Interviewer: The target is a flavodoxin from Eubacteriales: MEEKSKIAIIYKSKYGTTKKYAGWIAIKLDADLYEISDITSGDLPDYDTIIFGSSLYAEKIRGINFITRNYEKIKNKNIIVFVVGLSENKNSTIDKVIESNFSEDFSNHVKLFYFRGALDYKNLGLLDKIMIKGLKKVLENKRLEELDEYNKFLLKNFYTMIDFTDKNSVIDIVEYVNNLCAKNE

The starting minibinder is: SKATIISLINIQITAIREVRAAAQAAFDKAKADGDPEDLIDFYERAVDSAYFVEGLPRFPLEVAEQ

Predicted structure:
Amino acid sequence: MEEKSKIAIIYKSKYGTTKKYAGWIAIKLDADLYEISDITSGDLPDYDTIIFGSSLYAEKIRGINFITRNYEKIKNKNIIVFVVGLSENKNSTIDKVIESNFSEDFSNHVKLFYFRGALDYKNLGLLDKIMIKGLKKVLENKRLEELDEYNKFLLKNFYTMIDFTDKNSVIDIVEYVNNLCAKNE
Amino acid sequence: SKATIISLINIQITAIREVRAAAQAAFDKAKADGDPEDLIDFYERAVDSAYFVEGLPRFPLEVAEQ
């Protein structure tokens, strides 16, 4: 009886969108699903494929140190990362994220996917709101006409509920992982 | 104008990058000094929030540059 390739999905999610994508992928791959705080590096050897999912904050993948610090334990496994961001995925986006978060050696061993997420400005955490309020204060000395134009722009295009979440986006990562597992039979 | 909006966004990006650098330095120093865990956790949350807020203007900047 042939044993099935073991897949772990580990996610770090602040506002829930990354958790949604991780859940959809886990169902399609029949994978074990972990929030990052519920797993230790000692569990990683049990898996043939490791999928790490997190939010992309600026060019930083949240919690990526869990993966990069354990390189020696996992370098011979399939390593897939997905990141969730609000912006469109441009031609150079993946390359910039890889360059910013991985060593040159590790970057040859990781496959990265980009999914679009959501922002609900009204439900941001306290520290996030405090920092955003501080940024408004940085502009306090600008002309009232410029500030009014800017505030109208932000209200129209940003400070509403934004949701680009797309369940169908996970098809590509699921197909990629299934092809890896077929190749290793 | 488009130019005005982009200029104001970039001023805010510059400011939050300075806050993020300060938060990162505080976190790194707290870890190196063996500071209390609750203080280290606070600096870590500040670094996380600064990265989040630094990334926020990317979408409106994208819209403004169209």
């Amino acid at each position: 009886m042939e044993e099935k390739s073991k897949i772990a999905i580990i996610y770090k999610s602040k506002y829930g969108t990354t958790k949604k994508y991780a859940g959809w992928i886990a169902i399609k791959l029949d994978a074990d699903l972990y929030e990052i705080s519920d797993i230790t590096s000692g569990d990683l050897p049990d898996y043939d494929t490791i999928i790490f999912g997190s939010s992309l904050y600026a060019e930083k993948i949240r919690g990526i140190n869990f993966i990069t610090r354990n390189y020696e334990k996992i370098k011979n496994k399939n390593i897939i990362v997905f990141v969730v961001g609000l912006s469109e995925n441009k031609n150079s986006t993946i390359d910039k994220v890889i360059e910013s978060n991985f060593s040159e050696d590790f970057s040859n061993h990781v496959k990265l996917f980009y999914f679009r997420g959501a922002l609900d400005y009204k439900n941001l955490g306290l520290l996030d709101k405090i920092m955003i309020k501080g940024l408004k204060k940085v502009l306090e000395n600008k002309r009232l006409e410029e500030l009014d134009e800017y505030n109208k722009f932000l209200l129209k295009n940003f400070y509403t509920m934004i949701d680009f979440t797309d369940k169908n986006s996970v098809i590509d990562i699921v197909e990629y992982v299934n092809n890896l597992c077929a190749k290793n039979e | 104008s488009k130019a005005t909006i982009i200029s104001l966004i970039n001023i805010q990006i510059t400011a939050i990058r300075e806050v993020r650098a300060a938060a990162q330095a505080a976190f790194d120093k707290a870890k190196a000094d063996g500071d209390p865990e609750d203080l280290i956790d606070f600096y870590e949350r500040a670094v996380d929030s600064a990265y989040f807020v630094e990334g926020l203007p990317r979408f409106p900047l994208e819209v403004a540059e169209q």

Designer: All structures and binding effects here are model predictions, so experiments might show something different.

Interviewer: What do the binder swaps Ile9Lys and Glu62Leu do?

Designer: Predicted binding is much weaker, with no reliable pose. Ile9 rests against the target's Tyr150, while Glu62 only grazes its Lys90. Placing a charge beside that aromatic ring may be costly, but neither swap is isolated.

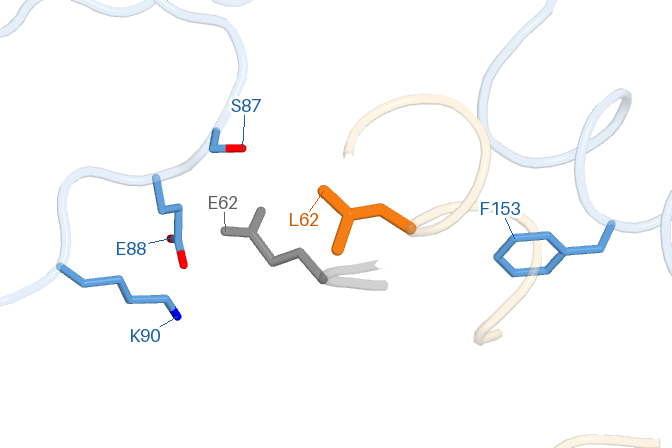
Glu62Leu is overlaid on the earlier pose near Glu88 and Lys90, with the old side chain gray, the new one orange and target residues blue. The close-ups each come from a single predicted structure, whose polar contacts are dashed; only those that persist from model to model count as bonds in the text.

Interviewer: And Ser49Val, Val53Thr, Arg58Glu and Phe59Met?

Designer: That design is a far poorer predicted binder and cannot be placed confidently. Ser49 hydrogen-bonds to the target's Asp128, which a valine side chain cannot do. Val53 lies against the target's Met131, Ile132 and Leu135, where threonine would bring a hydroxyl into greasy surroundings. Positions 58 and 59 start with little contact.

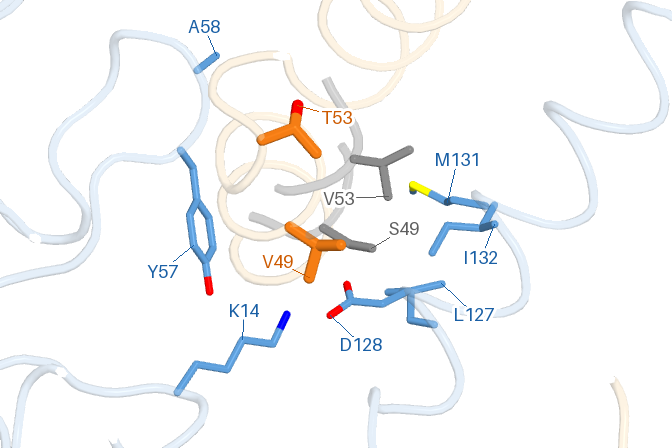
Ser49Val and Val53Thr are overlaid on the earlier pose near the target's Asp128, Met131 and Ile132.

Interviewer: What about Phe52Trp alone?

Designer: It makes predicted binding much weaker. Phe52 nestles among the target's Tyr15, Tyr57, Leu119, Leu124 and Asp128. With tryptophan the pose becomes uncertain, so I infer that the larger ring does not fit.

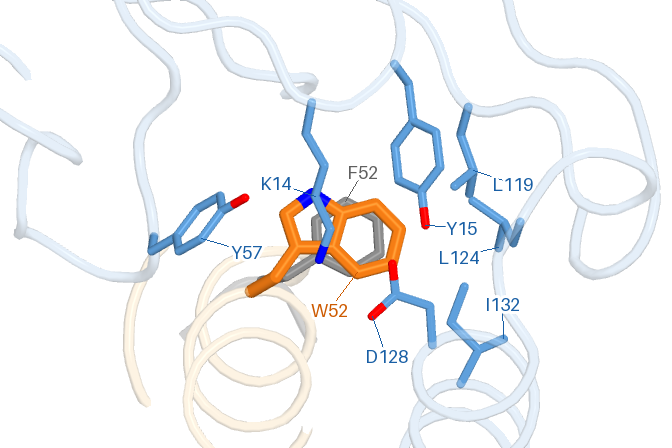
Phe52Trp is shown with the target's Tyr15, Tyr57, Leu119 and Leu124.

Interviewer: How do Gln12Leu, Asp48Val, Ser49Glu and Glu62Ser fare?

Designer: They give a much poorer predicted binder, with no dependable pose. Gln12 hydrogen-bonds to the target's Tyr150 and Leu135 backbone, and Asp48 forms salt bridges with its Lys14 and Arg62. Leucine and valine can supply neither interaction, while Glu49 would put an acid beside the target's Asp128. Any of these could contribute.

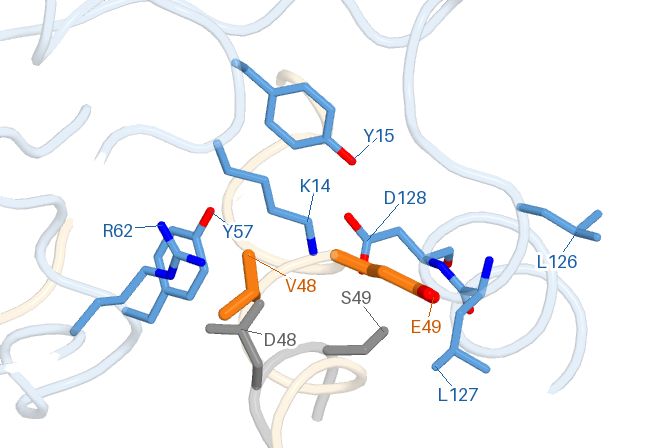
Ser49Glu and Asp48Val are overlaid on the earlier pose near the target's Lys14, Arg62 and Asp128.

Interviewer: What happens with Thr4Ser, Ile11Met, Glu54Lys and Phe59Trp?

Designer: Predicted binding is far weaker, and the placement is unresolved. Thr4 touches the target's Glu146, Ile11 its Leu139, and Phe59 brushes its Asn157 and Phe158. Lys54 could in principle relieve repulsion from the target's Glu59. The old contacts don't identify a cause.

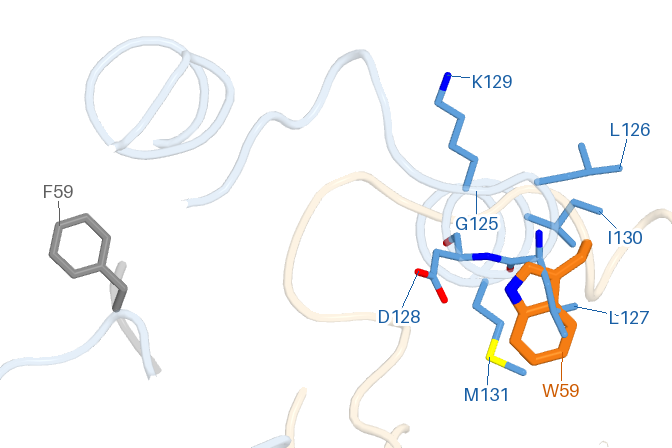
Phe59Trp is overlaid on the earlier pose, with the target's Leu127, Asp128 and Met131 drawn.

Interviewer: And Ile16Met with Arg58Lys?

Designer: The pair is a much poorer predicted binder, lacking a trustworthy pose. Ile16 leans on the target's Leu135, whereas Arg58 has no steady partner. Flexible methionine may replace branched isoleucine badly, though that is a guess.

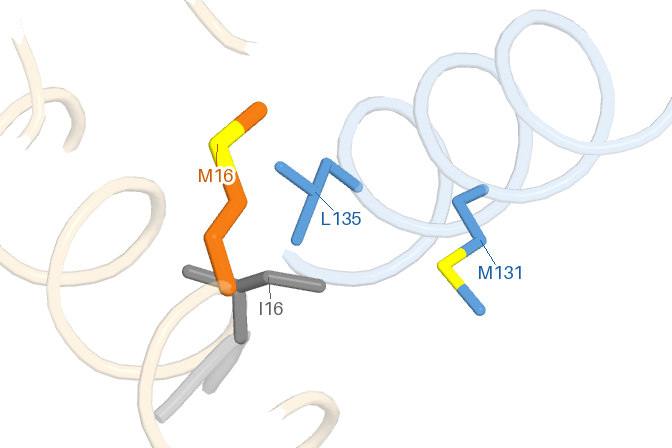
Ile16Met is overlaid on the earlier pose beside the target's Met131 and Leu135.

Interviewer: What does Thr4Ser do by itself?

Designer: Predicted binding is stronger, and this becomes the current lead. Threonine sits against the target's Glu146, while serine, a methyl group smaller, only skims Glu146 and Glu149. Those contacts don't explain the gain, but this swap is unlikely to be what hurt the earlier design containing it.

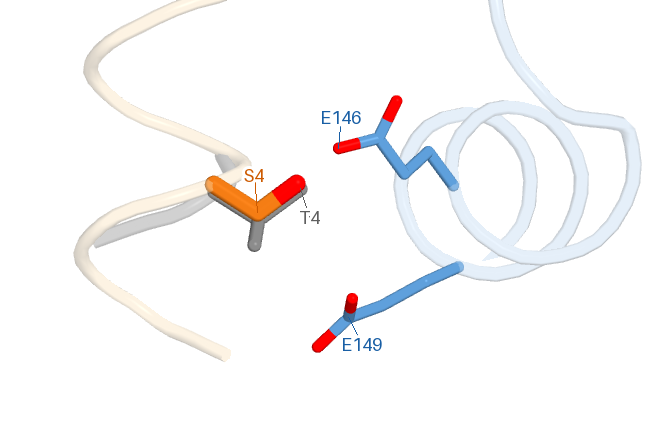
Thr4Ser is shown beside the target's Glu146 and Glu149.

Interviewer: On that lead, what about Leu8Met, Asp48Glu, Ser49Ala and Tyr51Asp?

Designer: The result is a far poorer predicted binder, with its pose in doubt. Leu8 fits against the target's Leu139, Lys142, Glu146 and Tyr150, and Tyr51 against its Tyr57 and Lys60. The swaps reshape the first side chain, remove the second's ring, lengthen the salt-bridging acid and delete the hydroxyl facing the target's Asp128. Their effects cannot be separated.

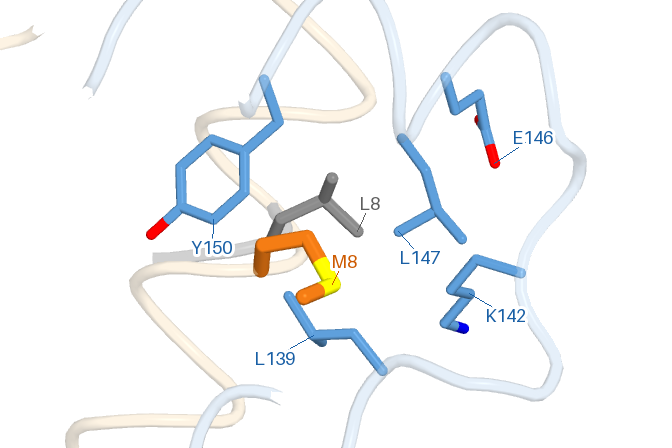
Leu8Met is overlaid on the earlier pose near the target's Leu139, Lys142 and Tyr150.

Interviewer: And Ile5Ser, Ile16Lys, Val19Thr and Arg58Lys?

Designer: Predicted binding is much weaker, and no clear pose emerges. Ile5 covers the target's Glu149, Tyr150 and Phe153, Ile16 meets its Leu135, and Val19 grazes its Met131. Making this face of the first helix polar probably sacrifices hydrophobic contact.

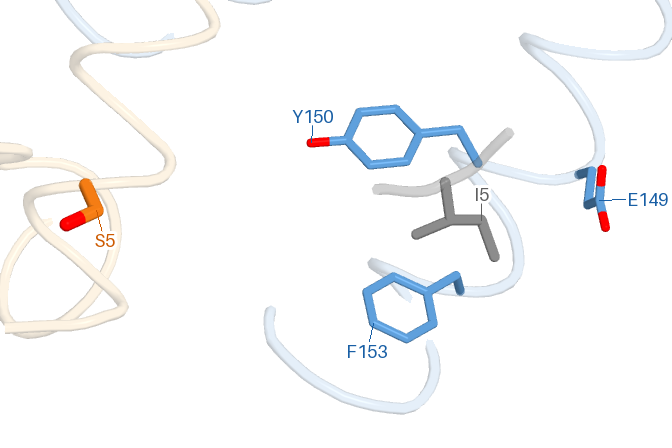
Ile5Ser is overlaid on the earlier pose near the target's Glu149, Tyr150 and Phe153.

Interviewer: What comes of Gly55Asp and Pro60Gln?

Designer: This is a better predicted binder, and both swaps enter the current lead. Gly55 hardly reaches the target's Ala58, but aspartate hydrogen-bonds to that residue's backbone and touches the neighbouring Tyr57. Gln60 keeps proline's contacts with the target's Leu154 and Phe158, loses Phe153 and hydrogen-bonds to Tyr150. Either new bond might help, as might removing glycine and proline, both poor helix formers.

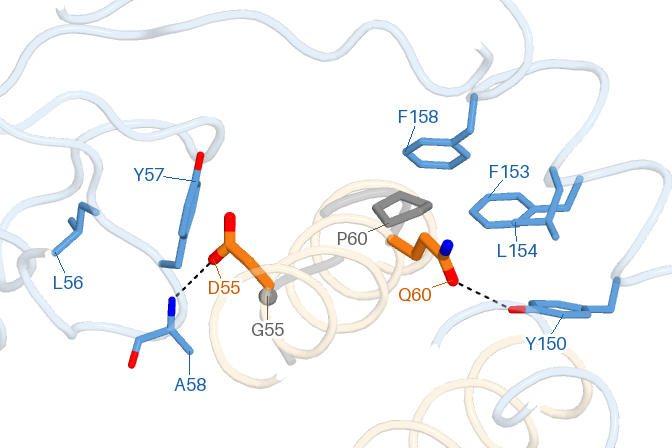
Pro60Gln and Gly55Asp are shown with the target's Tyr57, Ala58, Tyr150 and Phe158.

Interviewer: How about Leu8Gln, Val53Ile, Asp55Gly and Ala64Ile?

Designer: Together they leave predicted binding far weaker. Gly55 gives up the backbone bond to the target's Ala58. Gln8 gains one to the target's Glu146, but sets a polar group against Leu139 and Tyr150. Ile53 and Ile64 keep their predecessors' partners. I suspect positions 8 and 55, although added bulk elsewhere could matter.

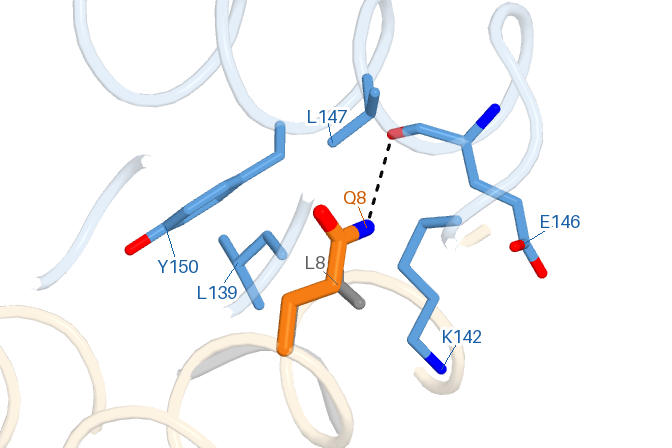
Leu8Gln is shown with the target's Leu139, Glu146 and Tyr150.

Interviewer: And Ile5Val, Ala15Leu, Pro57Leu and Gln60Glu?

Designer: Predicted binding is stronger, so all of them join the current lead. Val5 retains isoleucine's partners. Leu15 adds the target's Leu135 to alanine's contact with Val138, and Leu57 brushes the target where proline had no steady contact. Glu60 hydrogen-bonds to the target's Tyr121 as well as Tyr150, and a carboxylate suits tyrosine hydroxyls well. Elsewhere, the binder's Ser7 gains a bond to the target's Arg143, while Gln12 loses its bond to the Leu135 backbone. No single swap can take the credit.

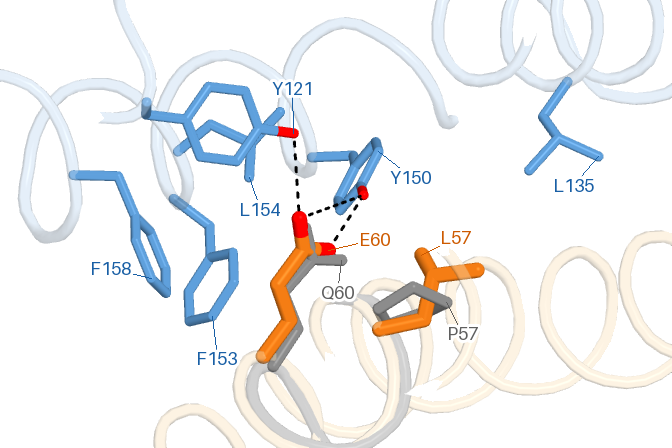
Gln60Glu and Pro57Leu are shown with the target's Tyr121, Leu135 and Tyr150.

Interviewer: What does Leu56Tyr do?

Designer: It yields a much poorer predicted binder, without a convincing pose. Leu56 tucks against the target's Leu119, Tyr121 and Ile132. That largely hydrophobic site probably cannot accommodate tyrosine's ring or hydroxyl.

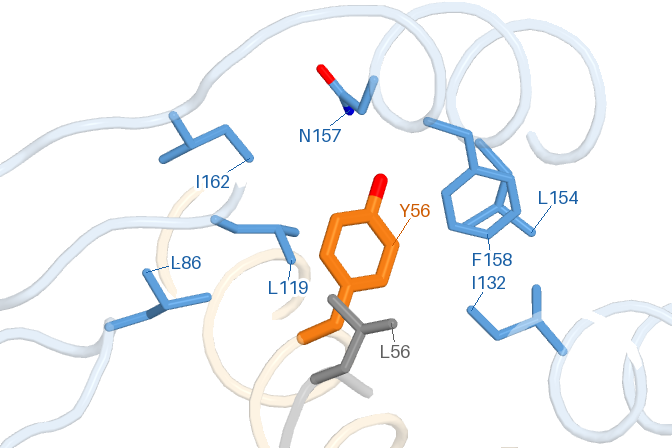
Leu56Tyr is shown with the target's Leu119, Ile132 and Phe158.

Interviewer: And Leu57Met?

Designer: Predicted binding is essentially unchanged, so the current lead keeps leucine. Leu57 lightly touches the target's Leu135 and Tyr150. Methionine settles more firmly on Leu135, while the binder's Glu60 loses contact with the target's Leu154. Either nonpolar side chain seems acceptable.

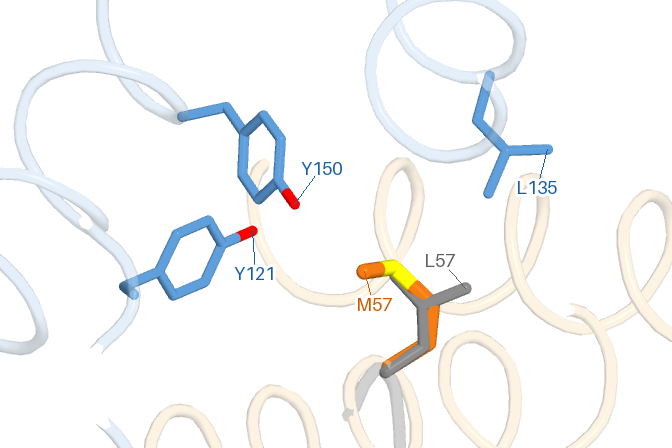
Leu57Met is shown near the target's Tyr121, Leu135 and Tyr150.

Interviewer: What about Ile16Val and Phe59Pro?

Designer: Predicted binding is far weaker, with no settled pose. By now Phe59 sits among the target's Leu86, Phe158, Ile162 and Phe164. Proline removes that ring and may disturb the helix, while Val16 shortens the reach toward the target's Leu135. Either could be responsible.

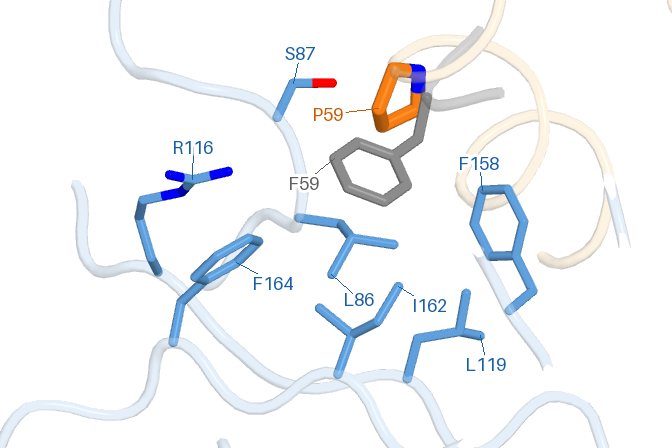
Phe59Pro is overlaid on the earlier pose near the target's Leu86, Phe158, Ile162 and Phe164.

Interviewer: Which design is best overall?

Designer: The one carrying Thr4Ser, Ile5Val, Ala15Leu, Gly55Asp, Pro57Leu and Glu60 in place of the original proline. It is a far better predicted binder than the start, with a confidently modelled interface: SKASVISLINIQITLIREVRAAAQAAFDKAKADGDPEDLIDFYERAVDSAYFVEDLLRFELEVAEQ

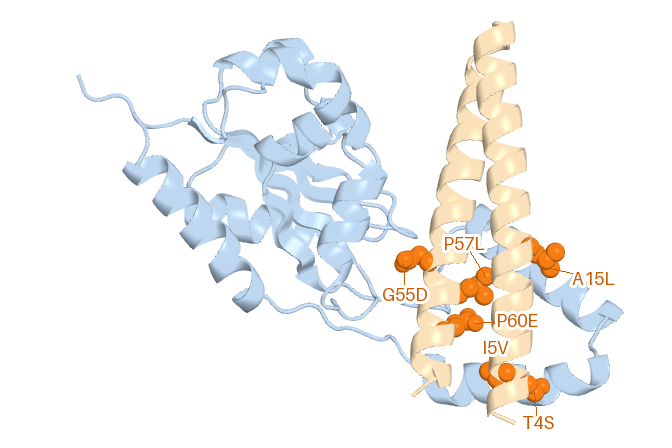
The final complex shows the target in pale blue and the binder in pale orange, with side chains that differ from the start as orange spheres.

Interviewer: So what does this target want from a binder?

Designer: The predictions favor a nonpolar face on the first helix, with Val5, Leu8, Ile9, Leu15 and Ile16 covering the target's Leu135, Leu139, Tyr150 and Phe153. On the second helix they favor snug hydrophobic side chains at Phe52, Val53, Leu56 and Phe59.

Polar groups belong where they have partners: Asp48 with the target's Lys14 and Arg62, Ser49 with Asp128, Asp55 with the Ala58 backbone, Gln12 with Tyr150, and Glu60 with Tyr121 and Tyr150. Serine is preferred to threonine at binder position 4, and position 57 takes leucine or methionine.

The clearest things to avoid are tryptophan at 52 and tyrosine at 56. Designs that make the nonpolar face polar or strip away those polar partners also have weaker predicted binding, though that evidence comes from combined swaps.